User: Which surface of RsbW, a serine/threonine-protein kinase from Actinomycetota, does this 70-residue minibinder cover?

Target sequence: MTAQPSGADAPTTVSIAAGPLVGPILRRVVGMLAARADLPLDRLDDAVLVADLIAARAPAHVLHGTVDVAFEPGPRTLSLRVGPLRPGGGDALVVDAAVPGVGNVIEQLADELRVAPEGEREFLLVRLEYANAAN

Starting binder: SEEYENLPEVTIKHPGMPPPVRLFYLWKDDDEISDIVRSALDSDEAEEAAERAKKVIAEKYGIRMIAEEV

In silico complex, binder last:
């Protein structure tokens, strides 16, 4: 079953010139989304850490000098679509996020992580699943 | 001025949240910025307040906030 987003369900999108402001802005956007969605604190922290890693690494791999992220909240999920990236940039972004002695933090935090090619561009897709006040 | 127009742009679109409300929540931890918008949220001055807040954001953080309705 495939559902198409409508205008009321359109994702939150951010477009930022590659540079030192990407992190601070993405954190503010995650905070705004958390305030609306009542994200559990541990998943909020995870989302912030993923956003920080993307902010630190994505600028080297973006196609056009801007970091573009689409956030799509859903039932018990938050999805990030990062790009457009240069060909190979999604894999490289993930490799760049690896921490010696710890491993790949994005892979450890994400419930789904994949690279989606789209013509001569590609996107990194990250999905975080969480239980809202289920407990 | 051209100084403002040369600042890095930040575009944020968020469905169902008008731009003045979006700025309030994004900058809620900065009293100077959020106070400009908070006092005007329920008035016909909200869009003008949002524009003033964007100028303060540009002066303080060096960015041009583009907050569009989806």

Reply: It covers an exposed strand, T12 to A17, the loop before it, and a helical face bearing L21, I25, R28, V29, M32, A35 and R36. The binder's first strand pairs with that strand, while its second helix meets the helical face. All structures and binding outcomes here are computed, not measured.

User: Each trial edits the best design so far, the reference. What does H14F+I63H do to the starting binder?

Reply: Predicted binding is much weaker. Binder strand residue H14 hydrogen-bonds to target T12 and R36, and loop residue I63 rests on target L21 and I25. The variant has no reliable pose. One edit removes polar groups and the other adds them at a greasy patch, but their effects cannot be separated.

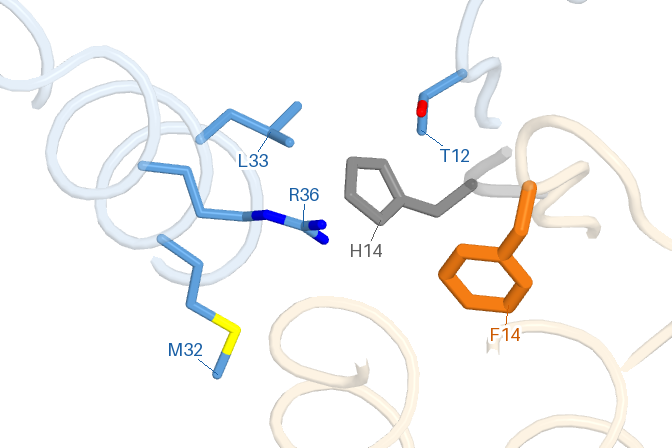
H14F near target T12, M32, L33 and R36, with the old side chain gray, the new one orange and target residues blue. Throughout, dashed lines are the polar contacts of just the one model drawn; the text goes by what most predictions agree on, which may be fewer bonds.

User: And W27Q, in the binder's second helix?

Reply: It is predicted to destabilize the complex greatly. The tryptophan lies against target I25 and R28, whereas glutamine yields no dependable placement, probably because it cannot replace that broad aromatic surface.

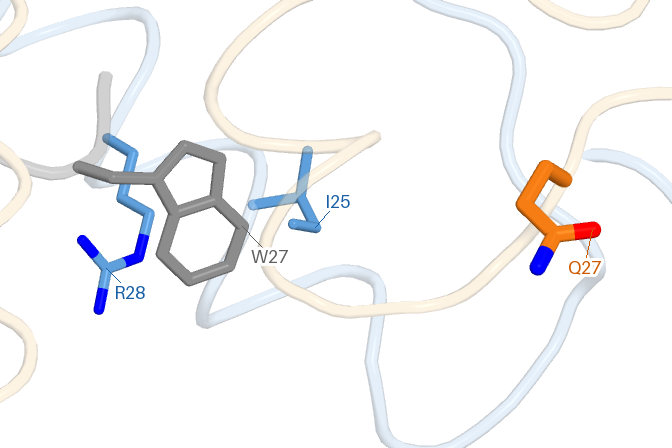
W27Q overlaid on the earlier pose, with target I25 and R28.

User: What about D29Y, in the following loop?

Reply: Predicted affinity decreases. The aspartate forms a salt bridge with target R28, and with tyrosine the docking becomes uncertain. Either the lost charge or the added bulk could matter.

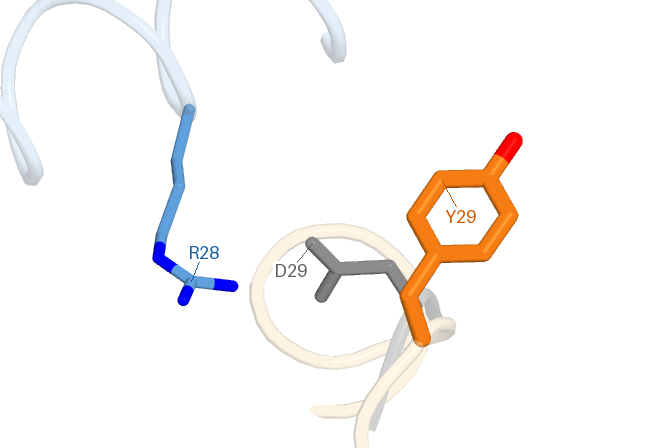
D29Y beside target R28.

User: How does V10Y fare?

Reply: Predicted binding is sharply reduced. This binder strand valine nestles against target I16 and I25. No trustworthy pose emerges with tyrosine, whose ring may be too large for the space.

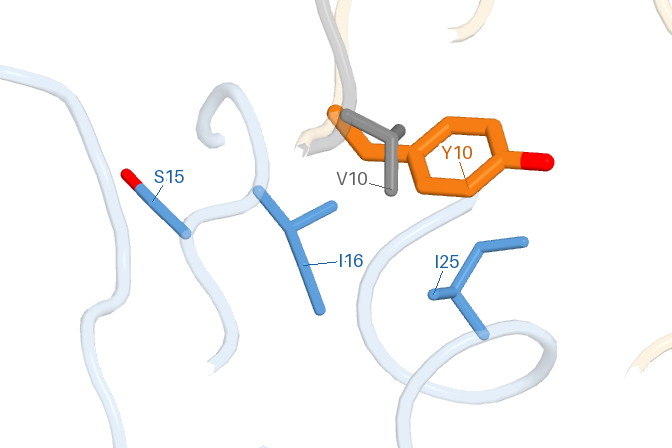
V10Y with target S15, I16 and I25.

User: What happens with P15I+I63D?

Reply: Predicted affinity decreases steeply. Binder P15 touches target A10, and I63 covers target L21 and I25, but the variant cannot be placed reliably. A charge against those hydrophobic residues is plausibly costly, though the proline edit may contribute.

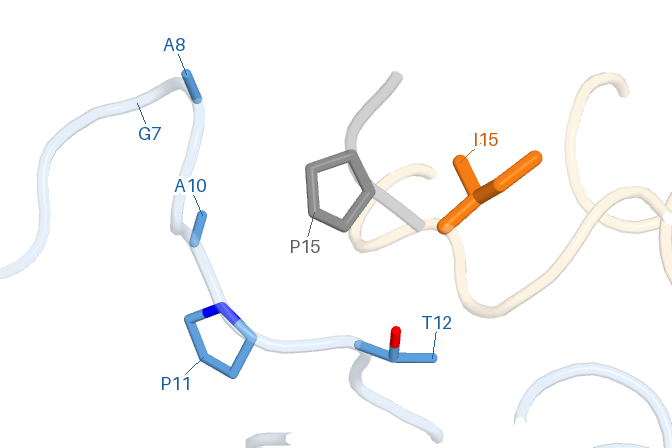
P15I overlaid on the earlier pose, with target G7, A8, A10, P11 and T12.

User: And R22Q, in the second helix?

Reply: Predicted binding is much stronger, so this becomes the reference. Both side chains only graze target M32, but binder Y25 gains contact with target A35 and R36. Removing a positive charge near an arginine-bearing face may let the helix settle closer.

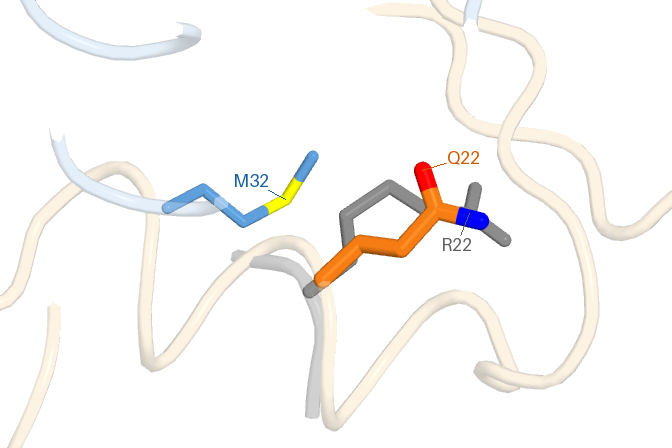
R22Q beside target M32.

User: What does V10A do?

Reply: It is predicted to stabilize the complex and joins R22Q in the reference. Alanine still reaches target I16 and I25. Binder I12 trades target V14 for T12 and V29, and P15 gains T12, while binder M17 loses target M32 and Y25 loses A35. A smaller side chain seems to let the strand reseat, consistent with tyrosine crowding it.

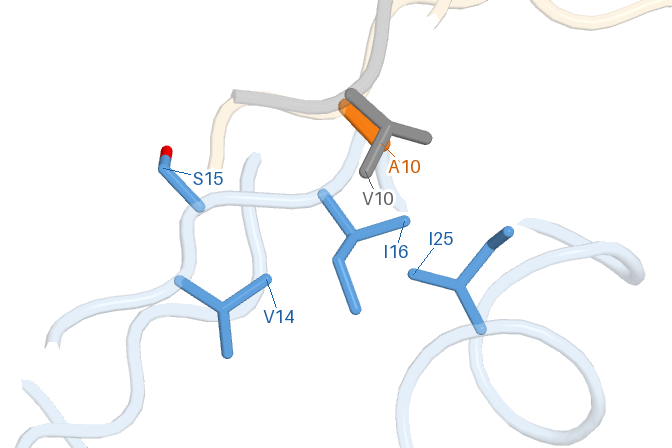
V10A with target V14, S15, I16 and I25.

User: How about Y25E?

Reply: Predicted binding is essentially unchanged, and the reference keeps tyrosine. Both residues lean on target M32, suggesting that this helix contact does not require a ring.

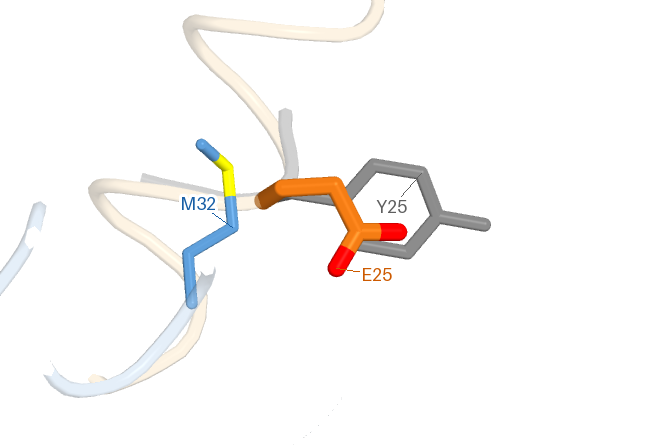
Y25E beside target M32.

User: And E69D, on the binder's second strand?

Reply: Predicted affinity stays about level, so the edit is not kept. Neither acidic residue has a lasting target contact, and a new touch between binder P15 and target P11 brings no evident benefit.

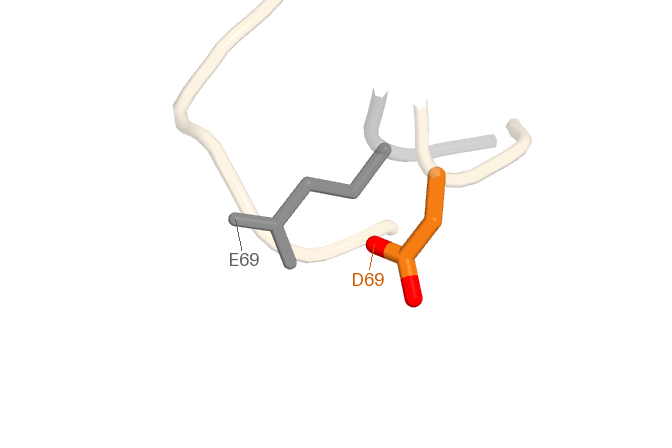
E69D, with no target residue close enough to be drawn.

User: What comes of L26K?

Reply: Predicted binding is far weaker. This helix leucine sits among target R28, V29 and M32, and its backbone hydrogen-bonds to R28. Lysine gives no convincing pose, probably because it brings positive charge into a largely nonpolar spot beside an arginine.

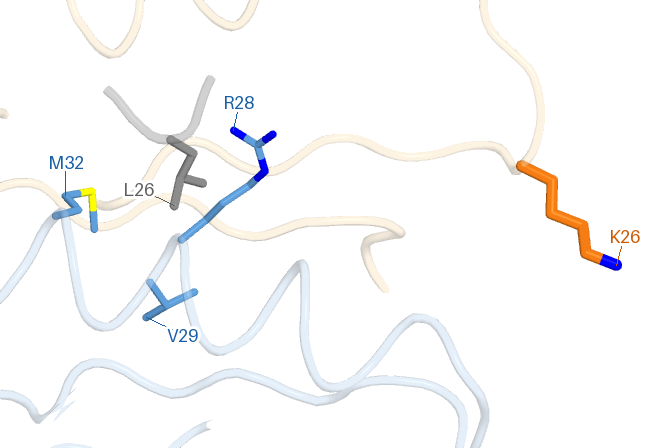
L26K overlaid on the earlier pose, with target R28, V29 and M32.

User: And W27D next door?

Reply: The edit is predicted to destabilize the complex severely. The tryptophan's packing against target I25 and R28 gives way to an uncertain pose. Although aspartate could attract R28, it apparently offers too little surface, as glutamine does.

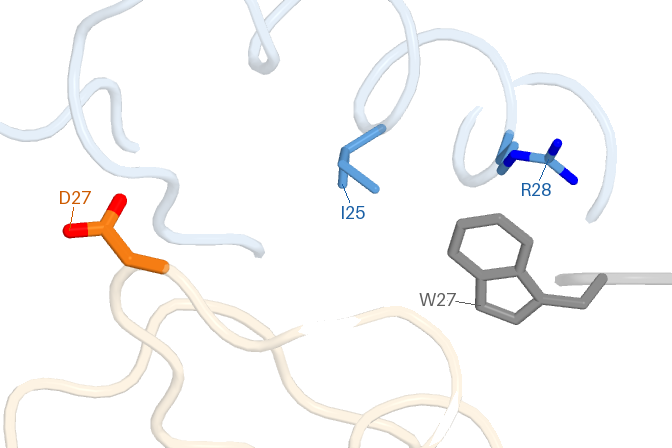
W27D overlaid on the earlier pose, with target I25 and R28.

User: How does D29Q compare?

Reply: Predicted binding is about the same, and aspartate stays. Glutamine loses the salt bridge to target R28 and makes no regular contact instead. The bridge therefore looks dispensable, and tyrosine's earlier cost more likely reflects its bulky ring.

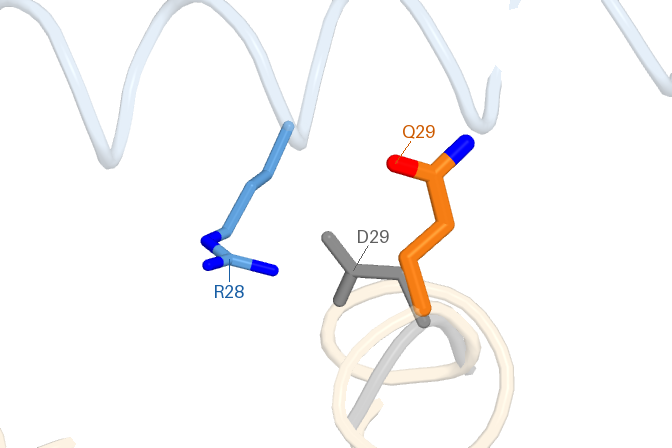
D29Q beside target R28.

User: What about I63N?

Reply: Predicted affinity decreases greatly. Isoleucine shields target L21 and I25, while asparagine leaves the binder without a well-defined position. This single edit suggests that the patch needs a hydrophobic partner, which also fits the two paired trials at binder position 63.

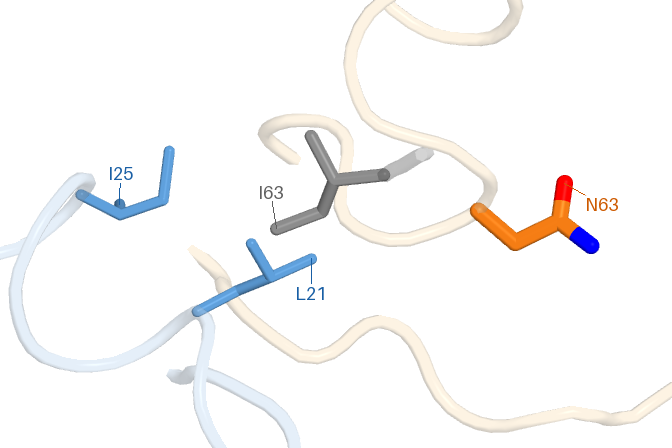
I63N overlaid on the earlier pose, with target L21 and I25.

User: What does P15M do?

Reply: Predicted binding is reduced. Ending the binder's first strand, proline touches target A10 and T12. Methionine gives up both for a backbone hydrogen bond to target R36, and binder M17 loses its packing on R36. The new bond apparently cannot repay those losses.

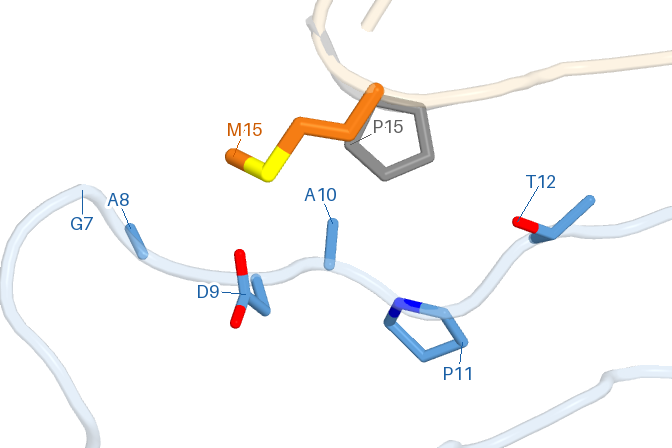
P15M with target G7, A8, D9, A10, P11 and T12.

User: And E9M+P15L?

Reply: The pair is predicted to destabilize the complex. Binder position 9 keeps its backbone bond to target A17. Leucine touches target T12 and L33 and bonds through its backbone to R36, but leaves target A10. Along the strand, binder A10 loses target I25, and I12 swaps T12 and V29 for V14. Neither edit can be blamed alone.

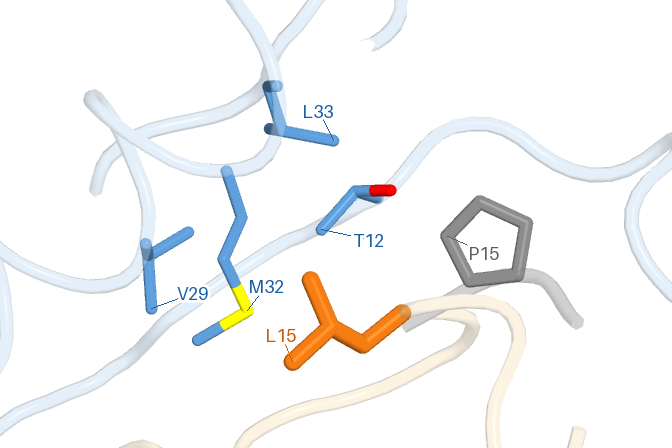
P15L with the old binder overlaid on the new pose, showing target T12, V29, M32 and L33.

User: What about P15F by itself?

Reply: Predicted binding is weaker. Phenylalanine leaves target A10 and T12 for M32 and L33, again with a backbone bond to R36. Binder I12 loses target T12 and V29, and H14 replaces its hydrogen bond to T12 with a backbone one. Proline's compact ring may hold the strand in a better position than these larger residues do.

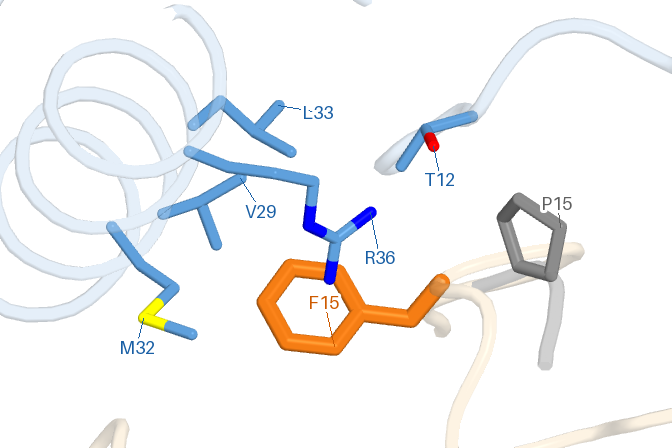
P15F with the old binder overlaid on the new pose, showing target T12, V29, M32, L33 and R36.

User: And E9F?

Reply: Predicted binding is heavily reduced. Binder E9 pairs with target A17 through its backbone, and the variant has no credible pose. Phenylalanine could make the same bond, as methionine does, so the contacts leave this loss unexplained.

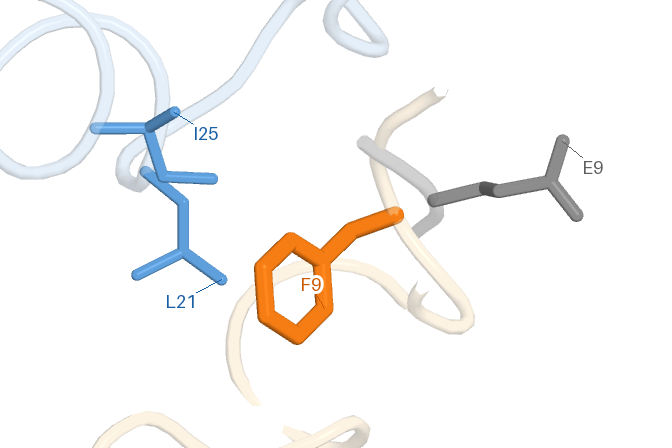
E9F with target L21 and I25.

User: How does H14S+W27Y fare?

Reply: Predicted affinity increases, and both edits enter the reference. Serine keeps the hydrogen bond and packing with target T12 but lets go of M32. Tyrosine stays on target R28 and leaves I25. Meanwhile binder P8 gains target L21, P15 gains P11, and I12 exchanges T12 for V14. Smaller residues that retain a polar group and an aromatic face may fit better, though neither edit can take the credit alone.

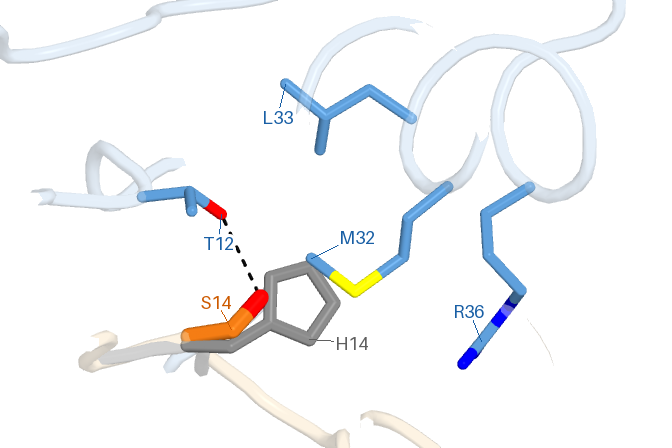
H14S with target T12, M32, L33 and R36.

User: Which design is best overall?

Reply: The one carrying V10A+H14S+R22Q+W27Y. Its predicted binding is much stronger than the starting binder's, and its interface is modelled with confidence.

Final binder: SEEYENLPEATIKSPGMPPPVQLFYLYKDDDEISDIVRSALDSDEAEEAAERAKKVIAEKYGIRMIAEEV

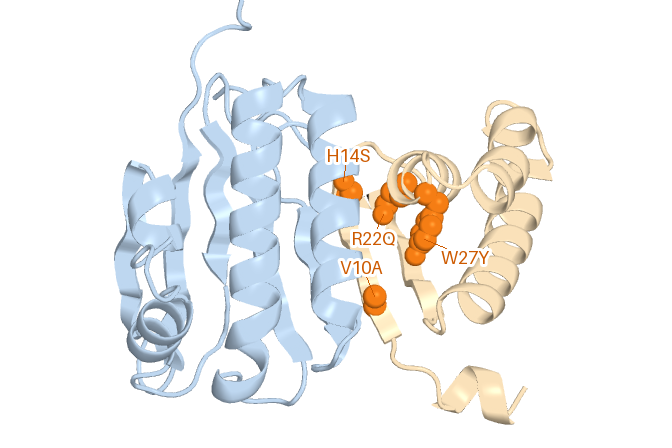
The final complex, with the target pale blue, the binder pale orange and side chains that differ from the start as orange spheres.

User: So what does this target want from a binder?

Reply: The predictions favor a strand whose backbone, at binder positions 9, 11 and 13, pairs with target A17, S15 and T13. Along it, they prefer a small residue at 10 against target I16 and I25, and proline at 15 by the target's loop. The best design also has isoleucine at 12 on target V14 and V29, and a hydrogen-bonding side chain at 14 for target T12.

Against the helical face, they favor leucine at binder position 26 for target V29 and M32, an aromatic ring at 27 over R28, a hydrophobic residue at 63 on L21 and I25, and neutral glutamine over arginine at 22. The ring at 25 and the salt bridge at 29 appear optional.

They disfavor the bulky rings tried at binder positions 9, 10 and 29, larger replacements for proline 15, lysine at 26, glutamine or aspartate at 27, and polar side chains at 63.